User: The target is a response regulatory domain-containing protein from Hyphomicrobiales, and the binder is a 77-residue minibinder.

Target sequence: METLEFRKLKQPIALVVDDEPLILMDTADMFADEGYAIVEASTADEAWAFLDKHSSLQLLFTDVQTPGSLDGFELARKVAERWPHICVIIASGAARPGPGDIPPNATFIAKPFTAELIHDVLKEKGSQHG

Starting binder: PSELEEFIRRVEELMREFIDSEDLEELKRKIKEVARELGVGVEAVEILRLRAEGRIGLIVVVRRKNGEIIVILVWKQ

Predicted starting complex, target first:
């Protein structure tokens, strides 16, 4: 169940997960520049706890490596399965994932990335509304 | 007010105090302390930052030992 406060927001909501504070801030700024309201989480566990009651958001961006019991792959898989309306983006500085490592509808991007890449990814996903 | 109502009020006050703080682990620790003082059983506390519509906020998610999940939102004044 989601709170009434979140239903009143006019912006689409993005949940952004990264345990590196400066990267989290930079990434959140990129999505904010695209018009999203931003919920910032330092760990996949924080993100999962929030989503359990607030699954009306439109986008999840997660780094793969986060501290805690869930990593970003596990978070992305759980979200894509339970809430298929949420657009999932997974970012990693490590090697690209193999087939089946990420949900079929999730987008993988390599770190480091630019605001232009984020814009292009979001533009492509927006065209999927059709 | 019930112990739970007082807990929520105290947490909101702490959240306003920490709205600009870098040290959210200290906020988490203080929330757990208030829970102990008031006899509110808490399994986990998670804190998230919110930026929306030109405003900044904090979100606290409390999972109680009884399974209830409480979500508290405070906007920066």
């Amino acid at each position: 169940m989601e709170t009434l406060e979140f239903r009143k927001l006019k912006q689409p909501i993005a949940l952004v997960v990264d345990d590196e504070p400066l990267i989290l801030m930079d990434t959140a700024d990129m999505f904010a520049d695209e018009g999203y309201a931003i919920v910032e989480a330092s760990t996949a566990d924080e993100a999962w706890a929030f989503l359990d009651k607030h699954s009306s958001l439109q986008l999840l961006f997660t780094d793969v490596q986060t501290p805690g019991s869930l990593d970003g792959f596990e978070l992305a898989r759980k979200v894509a399965e339970r809430w298929p309306h949420i657009c999932v983006i997974i970012a990693s500085g490590a090697a690209r994932p193999g087939p089946g490592d990420i949900p079929p509808n999730a987008t993988f991007i390599a770190k480091p990335f630019t605001a232009e890449l984020i814009h292009d990814v979001l533009k492509e996903k927006g065209s999927q509304h059709g | 007010p019930s112990e739970l109502e007082e807990f929520i009020r105290r947490v909101e006050e702490l959240m306003r105090e920490f709205i600009d703080s870098e040290d959210l682990e200290e906020l988490k620790r203080k929330i757990k302390e208030v829970a102990r003082e008031l006899g509110v059983g808490v399994e986990a506390v998670e804190i998230l930052r919110l930026r929306a519509e030109g405003r900044i906020g904090l979100i606290v998610v409390v999972r109680r030992k009884n399974g209830e999940i409480i979500v508290i939102l405070v906007w920066k004044q």

What does the site look like?

Advisor: It centres on a target strand, A37 to A41. Nearby are the target's nonpolar F6, L9, A49 and F50, its acidic D29, D45 and E46, and its K53 and H54. The binder's first strand pairs with the target strand through backbone hydrogen bonds, while its second and third strands add side-chain contacts. All structures and outcomes here are computed predictions, not measurements, and real binding may differ.

User: With the starting binder as the reference, what does K32R+E46Y+L48M do?

Advisor: It is predicted to be beneficial and becomes the reference. On the first strand, binder E46 sits close to the target's own E46. Tyrosine removes that pairing of like charges and lies against target D45, E46 and A49. Binder M48 covers the same target residues as leucine: V39, E40, A41, E46 and F50. Position 32, on the binder's second helix, has no steady contact either way. Relief of repulsion is a plausible cause, but no mutation is isolated.

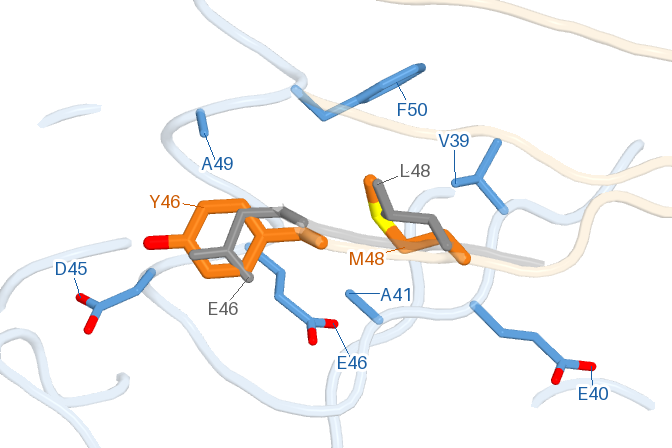
L48M and E46Y, with old side chains in gray, new ones in orange and target residues, including V39, E46 and F50, in blue. In every panel, a dashed line is a polar contact in that particular model; the description keeps to bonds found in a majority of the models.

User: What about L50G+R51F+L73K?

Advisor: Computed binding goes down sharply, and the binder adopts a different pose. In the reference, binder R51 forms salt bridges with target D29 and E40. Phenylalanine cannot, and ends up against target E46, A49 and F50. On the binder's third strand, position 73 loses its contact with target F6. Glycine may also loosen the first strand.

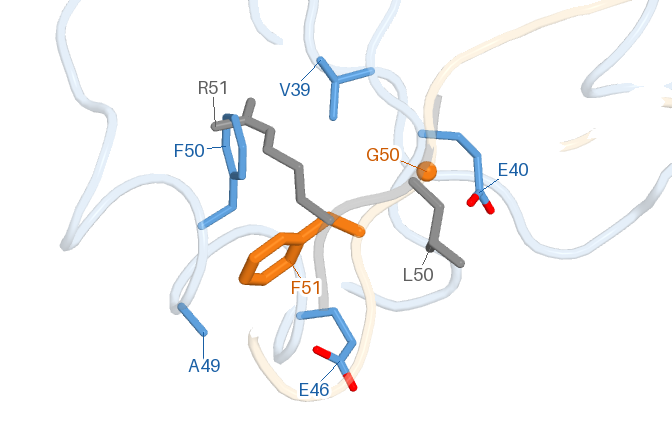
R51F and L50G near target E40, E46 and F50, with the old binder laid onto the new pose.

User: And Y46N+M48H+I69E?

Advisor: This mutant is predicted to be neutral, so the reference stays. Binder N46 touches only target E46. H48 retains target V39, E46 and F50 and hydrogen bonds to the backbone of E40, while binder E69 still meets target K53. A salt bridge appears between binder K28 and target E46, so new polar contacts may offset the lost packing.

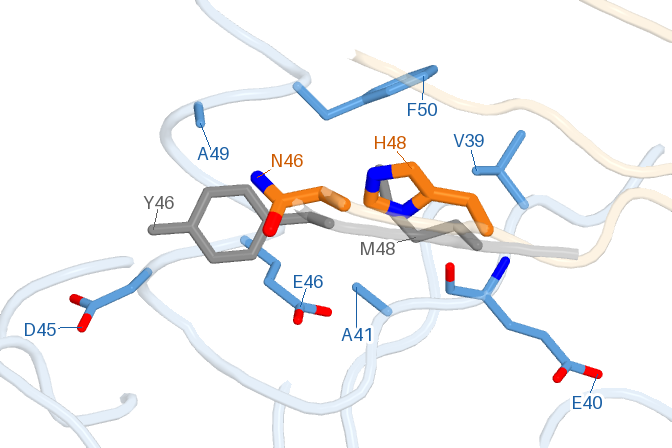
M48H and Y46N beside target V39, E40, E46 and F50.

User: How does V61I+I69A+V71T fare?

Advisor: The modelled interface improves, making this the new reference. On the third strand, binder V71 rests against target F50, K53 and H54, whereas threonine concentrates on H54 and hydrogen bonds to it. Binder A69 keeps target K53 but leaves D52, and I61, on the second strand, brings a larger side chain to target A49 and F50. The hydrogen bond and a snugger fit could both contribute.

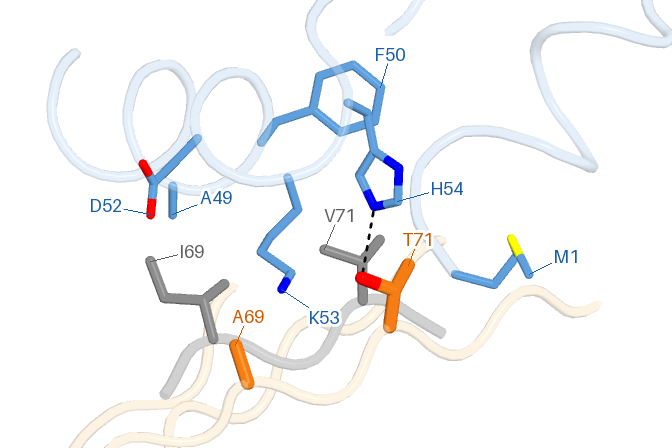
V71T and I69A with target F50, D52, K53 and H54.

User: What happens with R51D+E53I+I59M?

Advisor: It is predicted to be strongly deleterious, and no reliable binding arrangement emerges. Aspartate would put a negative charge where binder R51 pairs with target D29 and E40. Isoleucine cannot make the side-chain hydrogen bond from the binder's loop residue E53 to the backbone of target K10. Either could matter, as could altered packing at binder position 59.

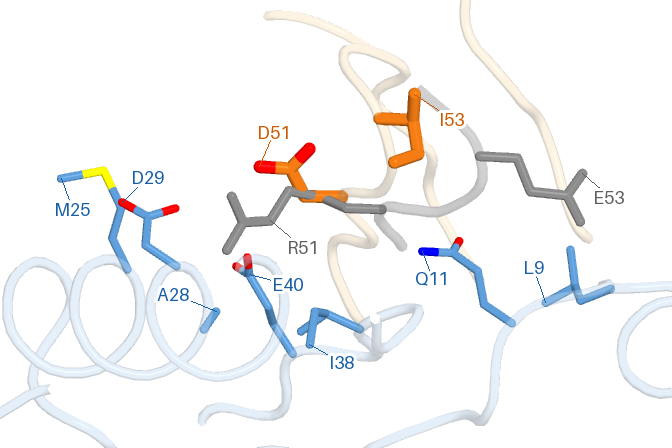
R51D and E53I laid onto the reference pose, near target L9, Q11, D29 and E40.

User: And R51V+I59W+L73H?

Advisor: The modelled interface deteriorates badly. Binder V51 keeps the backbone hydrogen bond to target I38 but loses both salt bridges. On the second strand, W59 trades target V39 for H54, and binder T71 loses its hydrogen bond there, perhaps through crowding. Binder position 73 shifts from target E5 to T3.

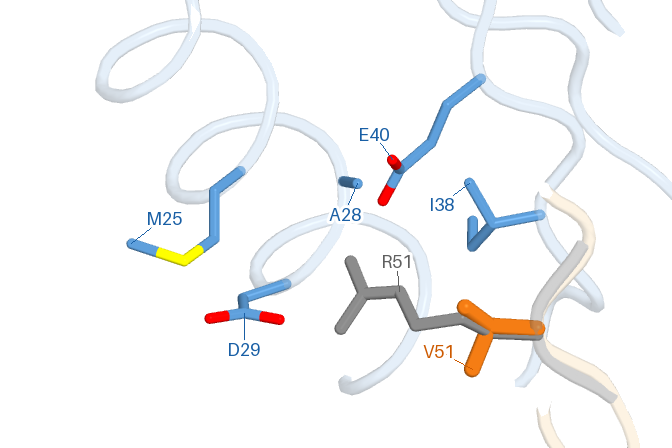
R51V facing target A28, D29, I38 and E40.

User: What does M48R+R49K+W75L give?

Advisor: It is expected to reduce affinity greatly, and the binder cannot be placed with confidence. Arginine would bring a charge to the largely nonpolar patch around target V39 and F50, which may be costly. The mutant also alters binder R49, which pairs with target E40, and W75, which touches target L9, so the cause is uncertain.

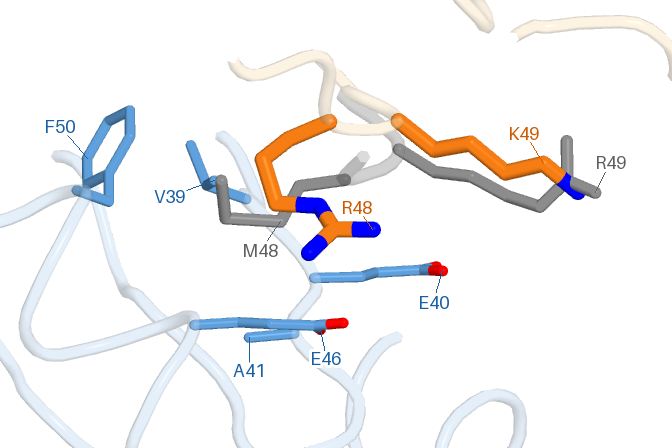
M48R and R49K alongside target V39, E40 and F50.

User: How about Y46M+R51Q+I59V?

Advisor: Computed binding falls a long way. Binder Q51 still hydrogen bonds to target D29, but a neutral amide cannot form arginine's salt bridges. The smaller V59 holds target F6 while losing V39 and F50, and binder M46 loses target D45. Charge pairing and packing probably both suffer.

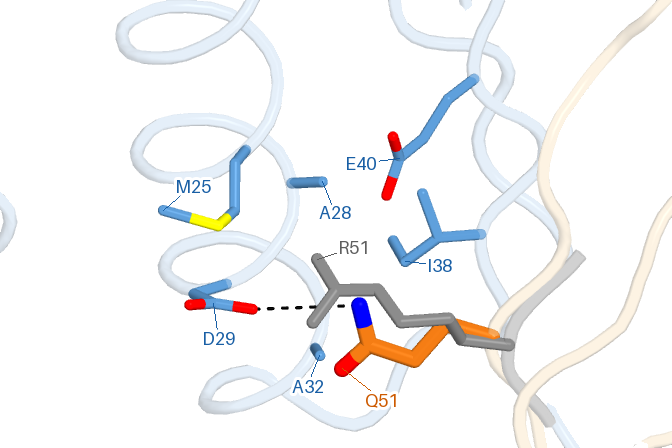
R51Q with target A28, D29, I38 and E40.

User: What is the effect of M48L+A69S+T71V?

Advisor: Predicted binding is essentially unchanged, and the reference is kept. Binder L48 reaches the same residues as methionine, and S69 still touches target K53. Binder V71 gives up the hydrogen bond to target H54 and leans on T3 and K53, which suggests that this bond is replaceable.

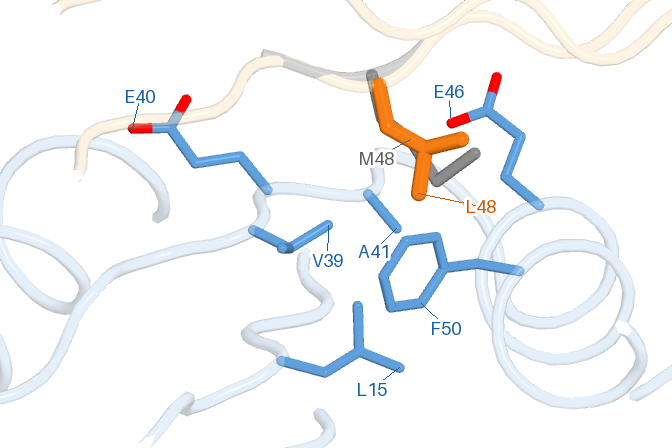
M48L among target V39, A41, E46 and F50.

User: And M48S+I59R+A69L?

Advisor: The prediction is strongly deleterious, with no dependable pose from which to read contacts. In the reference, binder M48 and I59 both cover target V39 and F50. Shrinking one to serine and charging the other would plausibly undo that hydrophobic cluster. The part played by A69L is unclear.

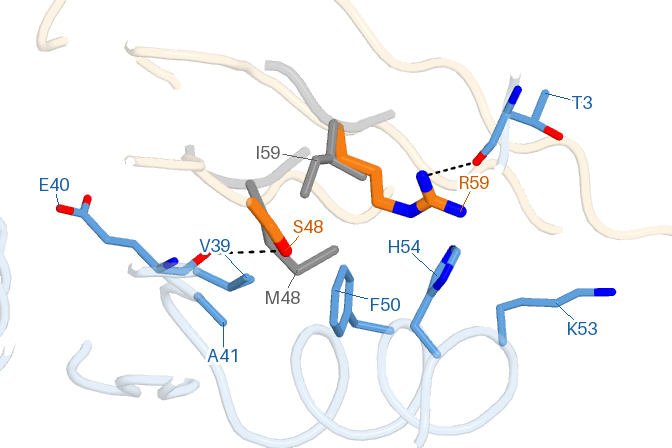
M48S and I59R near target V39, F50 and H54.

User: What comes of Y46M+M48I+I59E?

Advisor: Affinity is expected to drop steeply. Of methionine's target contacts, binder I48 keeps only F50. E59 hydrogen bonds to target H54 but leaves F6 and V39, and binder M46 loses target D45. Isoleucine branches close to the backbone, so at position 48 shape may count as well as hydrophobicity.

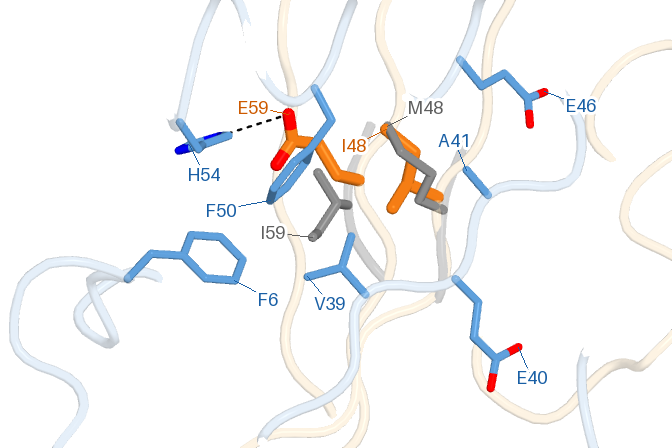
M48I and I59E beside target F6, V39, F50 and H54.

User: How does I47V+R49Q+E53K compare?

Advisor: Computed binding goes down. Binder positions 47 and 49 keep their contacts, including the backbone pairing of 49 with target E40. In the loop, binder K53 stays on target Q11 but loses L9 and the hydrogen bond to the K10 backbone. Lysine cannot accept a hydrogen bond as glutamate does, which may explain the decline, though E53K is not isolated.

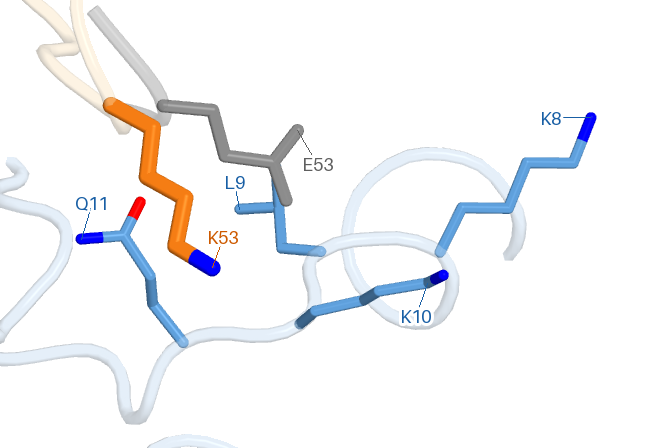
E53K next to target K8, L9, K10 and Q11.

User: What about Y46R+M48I+L73H?

Advisor: This mutant is predicted to be highly deleterious. Binder R46 touches target E46 without forming a salt bridge, and loses D45 and A49. I48 no longer reaches target V39 or E40, and H73 leaves target E5, only grazing E2 and H54. Thinner packing at several points is a likely cause.

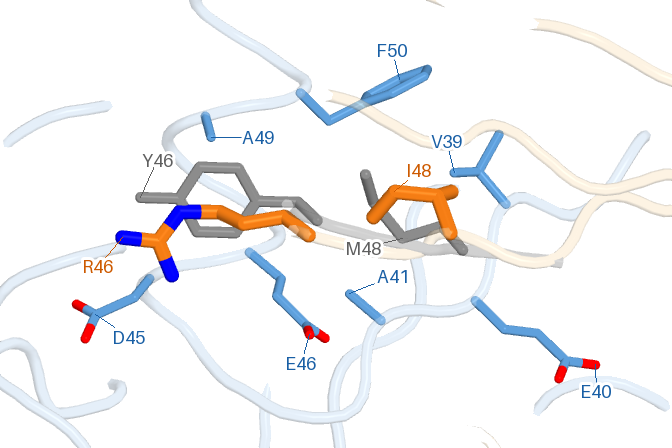
M48I and Y46R with target V39, D45, E46 and F50.

User: And Y46Q+R49K+R63K?

Advisor: The modelled interface deteriorates markedly. Binder Q46 hydrogen bonds to the backbone of target E46 but loses D45 and A49. Binder M48 also loses target E46, and I61 loses target A49. K49 preserves the strand pairing, and binder position 63 has no steady contact before or after. Since a mutant with N46 is tolerated, these contacts do not fully explain so large a drop.

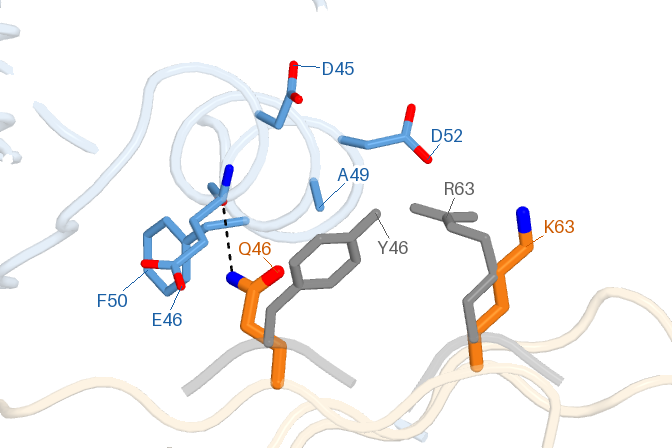
Y46Q and R63K, shown with target D45, E46, A49 and D52.

User: What does L50K+R51L+L73R do?

Advisor: It is expected to weaken binding severely, and no trustworthy pose results. Leucine at binder position 51 cannot pair with the charges of target D29 and E40. Replacing the binder's L50 and L73 with charged residues might also disturb its own sheet.

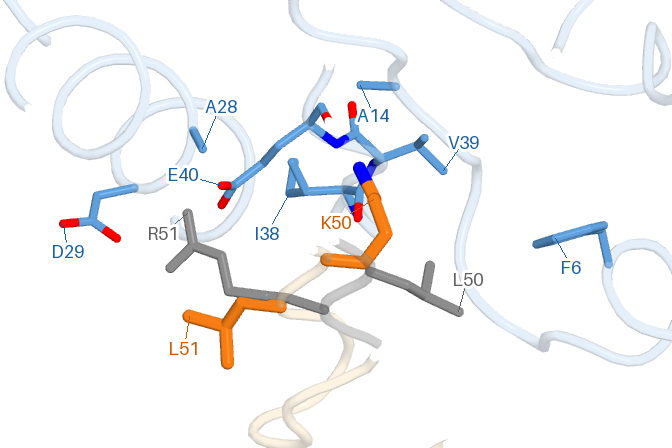
R51L and L50K laid onto the reference pose, near target F6, D29, I38 and E40.

User: How does I47R+M48N+I59M turn out?

Advisor: Computed binding is far lower. Binder R47 gains a salt bridge with target E46, but N48 loses target A41 and E46, although it hydrogen bonds to the E40 backbone. Binder M59 leaves target F6 and V39 for H54, and T71 loses its hydrogen bond. The added polar contacts apparently cannot make up for these losses.

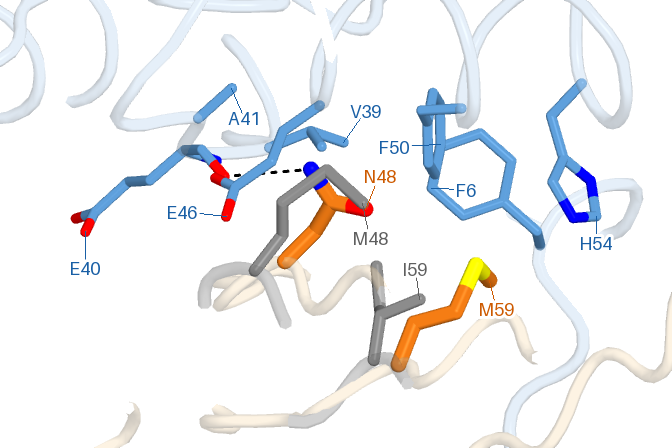
M48N and I59M among target F6, V39, F50 and H54.

User: What about Y46R+L50F+G57A?

Advisor: A large loss of affinity is predicted. Binder L50 only brushes the target, whereas phenylalanine lies against target F6, L9, A37, I38 and V39. However, binder R46 again loses target D45 and A49, and I61 and L73 each shed a contact. Binder position 57 has no steady contact either way. The added bulk may strain the fit, though the contacts do not settle this.

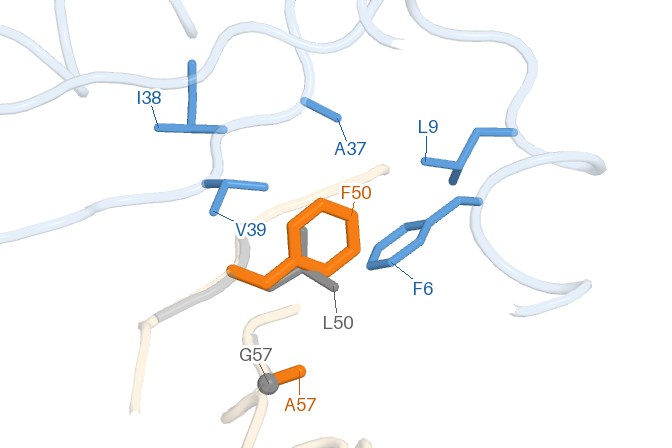
L50F and G57A near target F6, L9, A37, I38 and V39.

User: And Y46K+I59W+I61S?

Advisor: The modelled interface gets much worse. Binder S61 loses target A49 and F50, and K46 loses target D45. W59 turns from target F6 and V39 toward L4 and H54, hydrogen bonding to H54 while binder T71 loses touch with it. As before, tryptophan seems too bulky here.

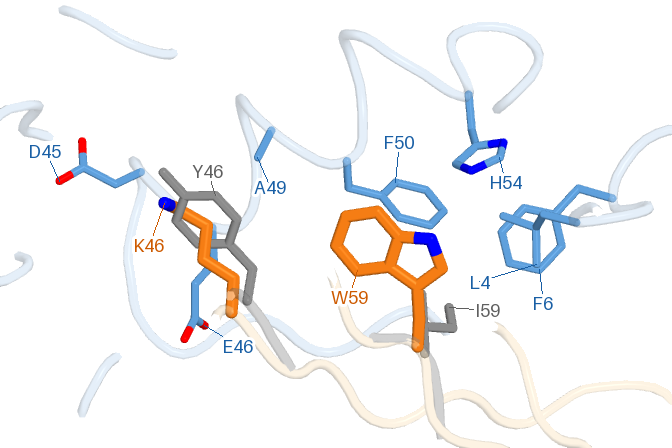
I59W and Y46K with target L4, F6, E46, F50 and H54.

User: Which design is best overall?

Advisor: The one carrying K32R+E46Y+L48M and V61I+I69A+V71T. Its computed binding is far better than the starting binder's, and its interface is predicted with confidence.

Final binder: PSELEEFIRRVEELMREFIDSEDLEELKRKIREVARELGVGVEAVYIMRLRAEGRIGLIVIVRRKNGEAITILVWKQ

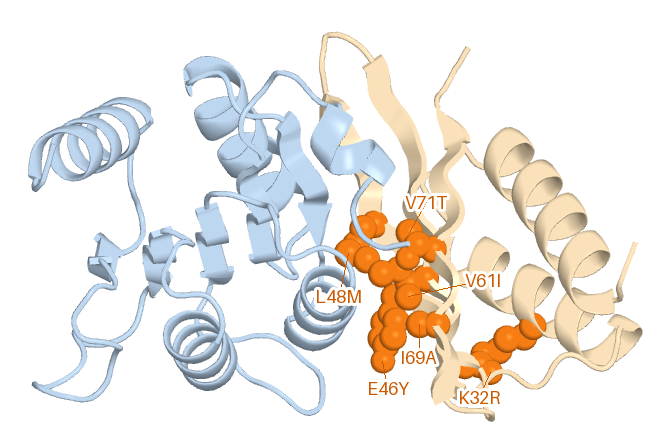
The final complex, with the target in pale blue, the binder in pale orange and side chains that differ from the start as orange spheres.

User: So what does this target want from a binder?

Advisor: The mutations come in groups, so preferences at single positions are inferences. The predictions favor a strand paired with target I38 and E40, with binder R51 bridging target D29 and E40. Every mutant replacing that arginine fares far worse.

They also favor covering the patch formed by target F6, V39, A49 and F50, using methionine or leucine at binder position 48 and isoleucine at 59 and 61. Histidine at 48 is tolerated in one combination, whereas every mutant replacing I59 does poorly. Toward the edges, the favored binder has tyrosine at 46, glutamate at 53 for the target's loop backbone, alanine or serine at 69, and threonine or valine at 71.

The predictions argue against positive charge at binder positions 46 and 53, against isoleucine, arginine, serine or asparagine at 48, and against charge or extra bulk at 59. Binder R49, L50 and L73 are safest kept, and a new salt bridge or hydrogen bond is unlikely to be worth uncovering the target's hydrophobic patch.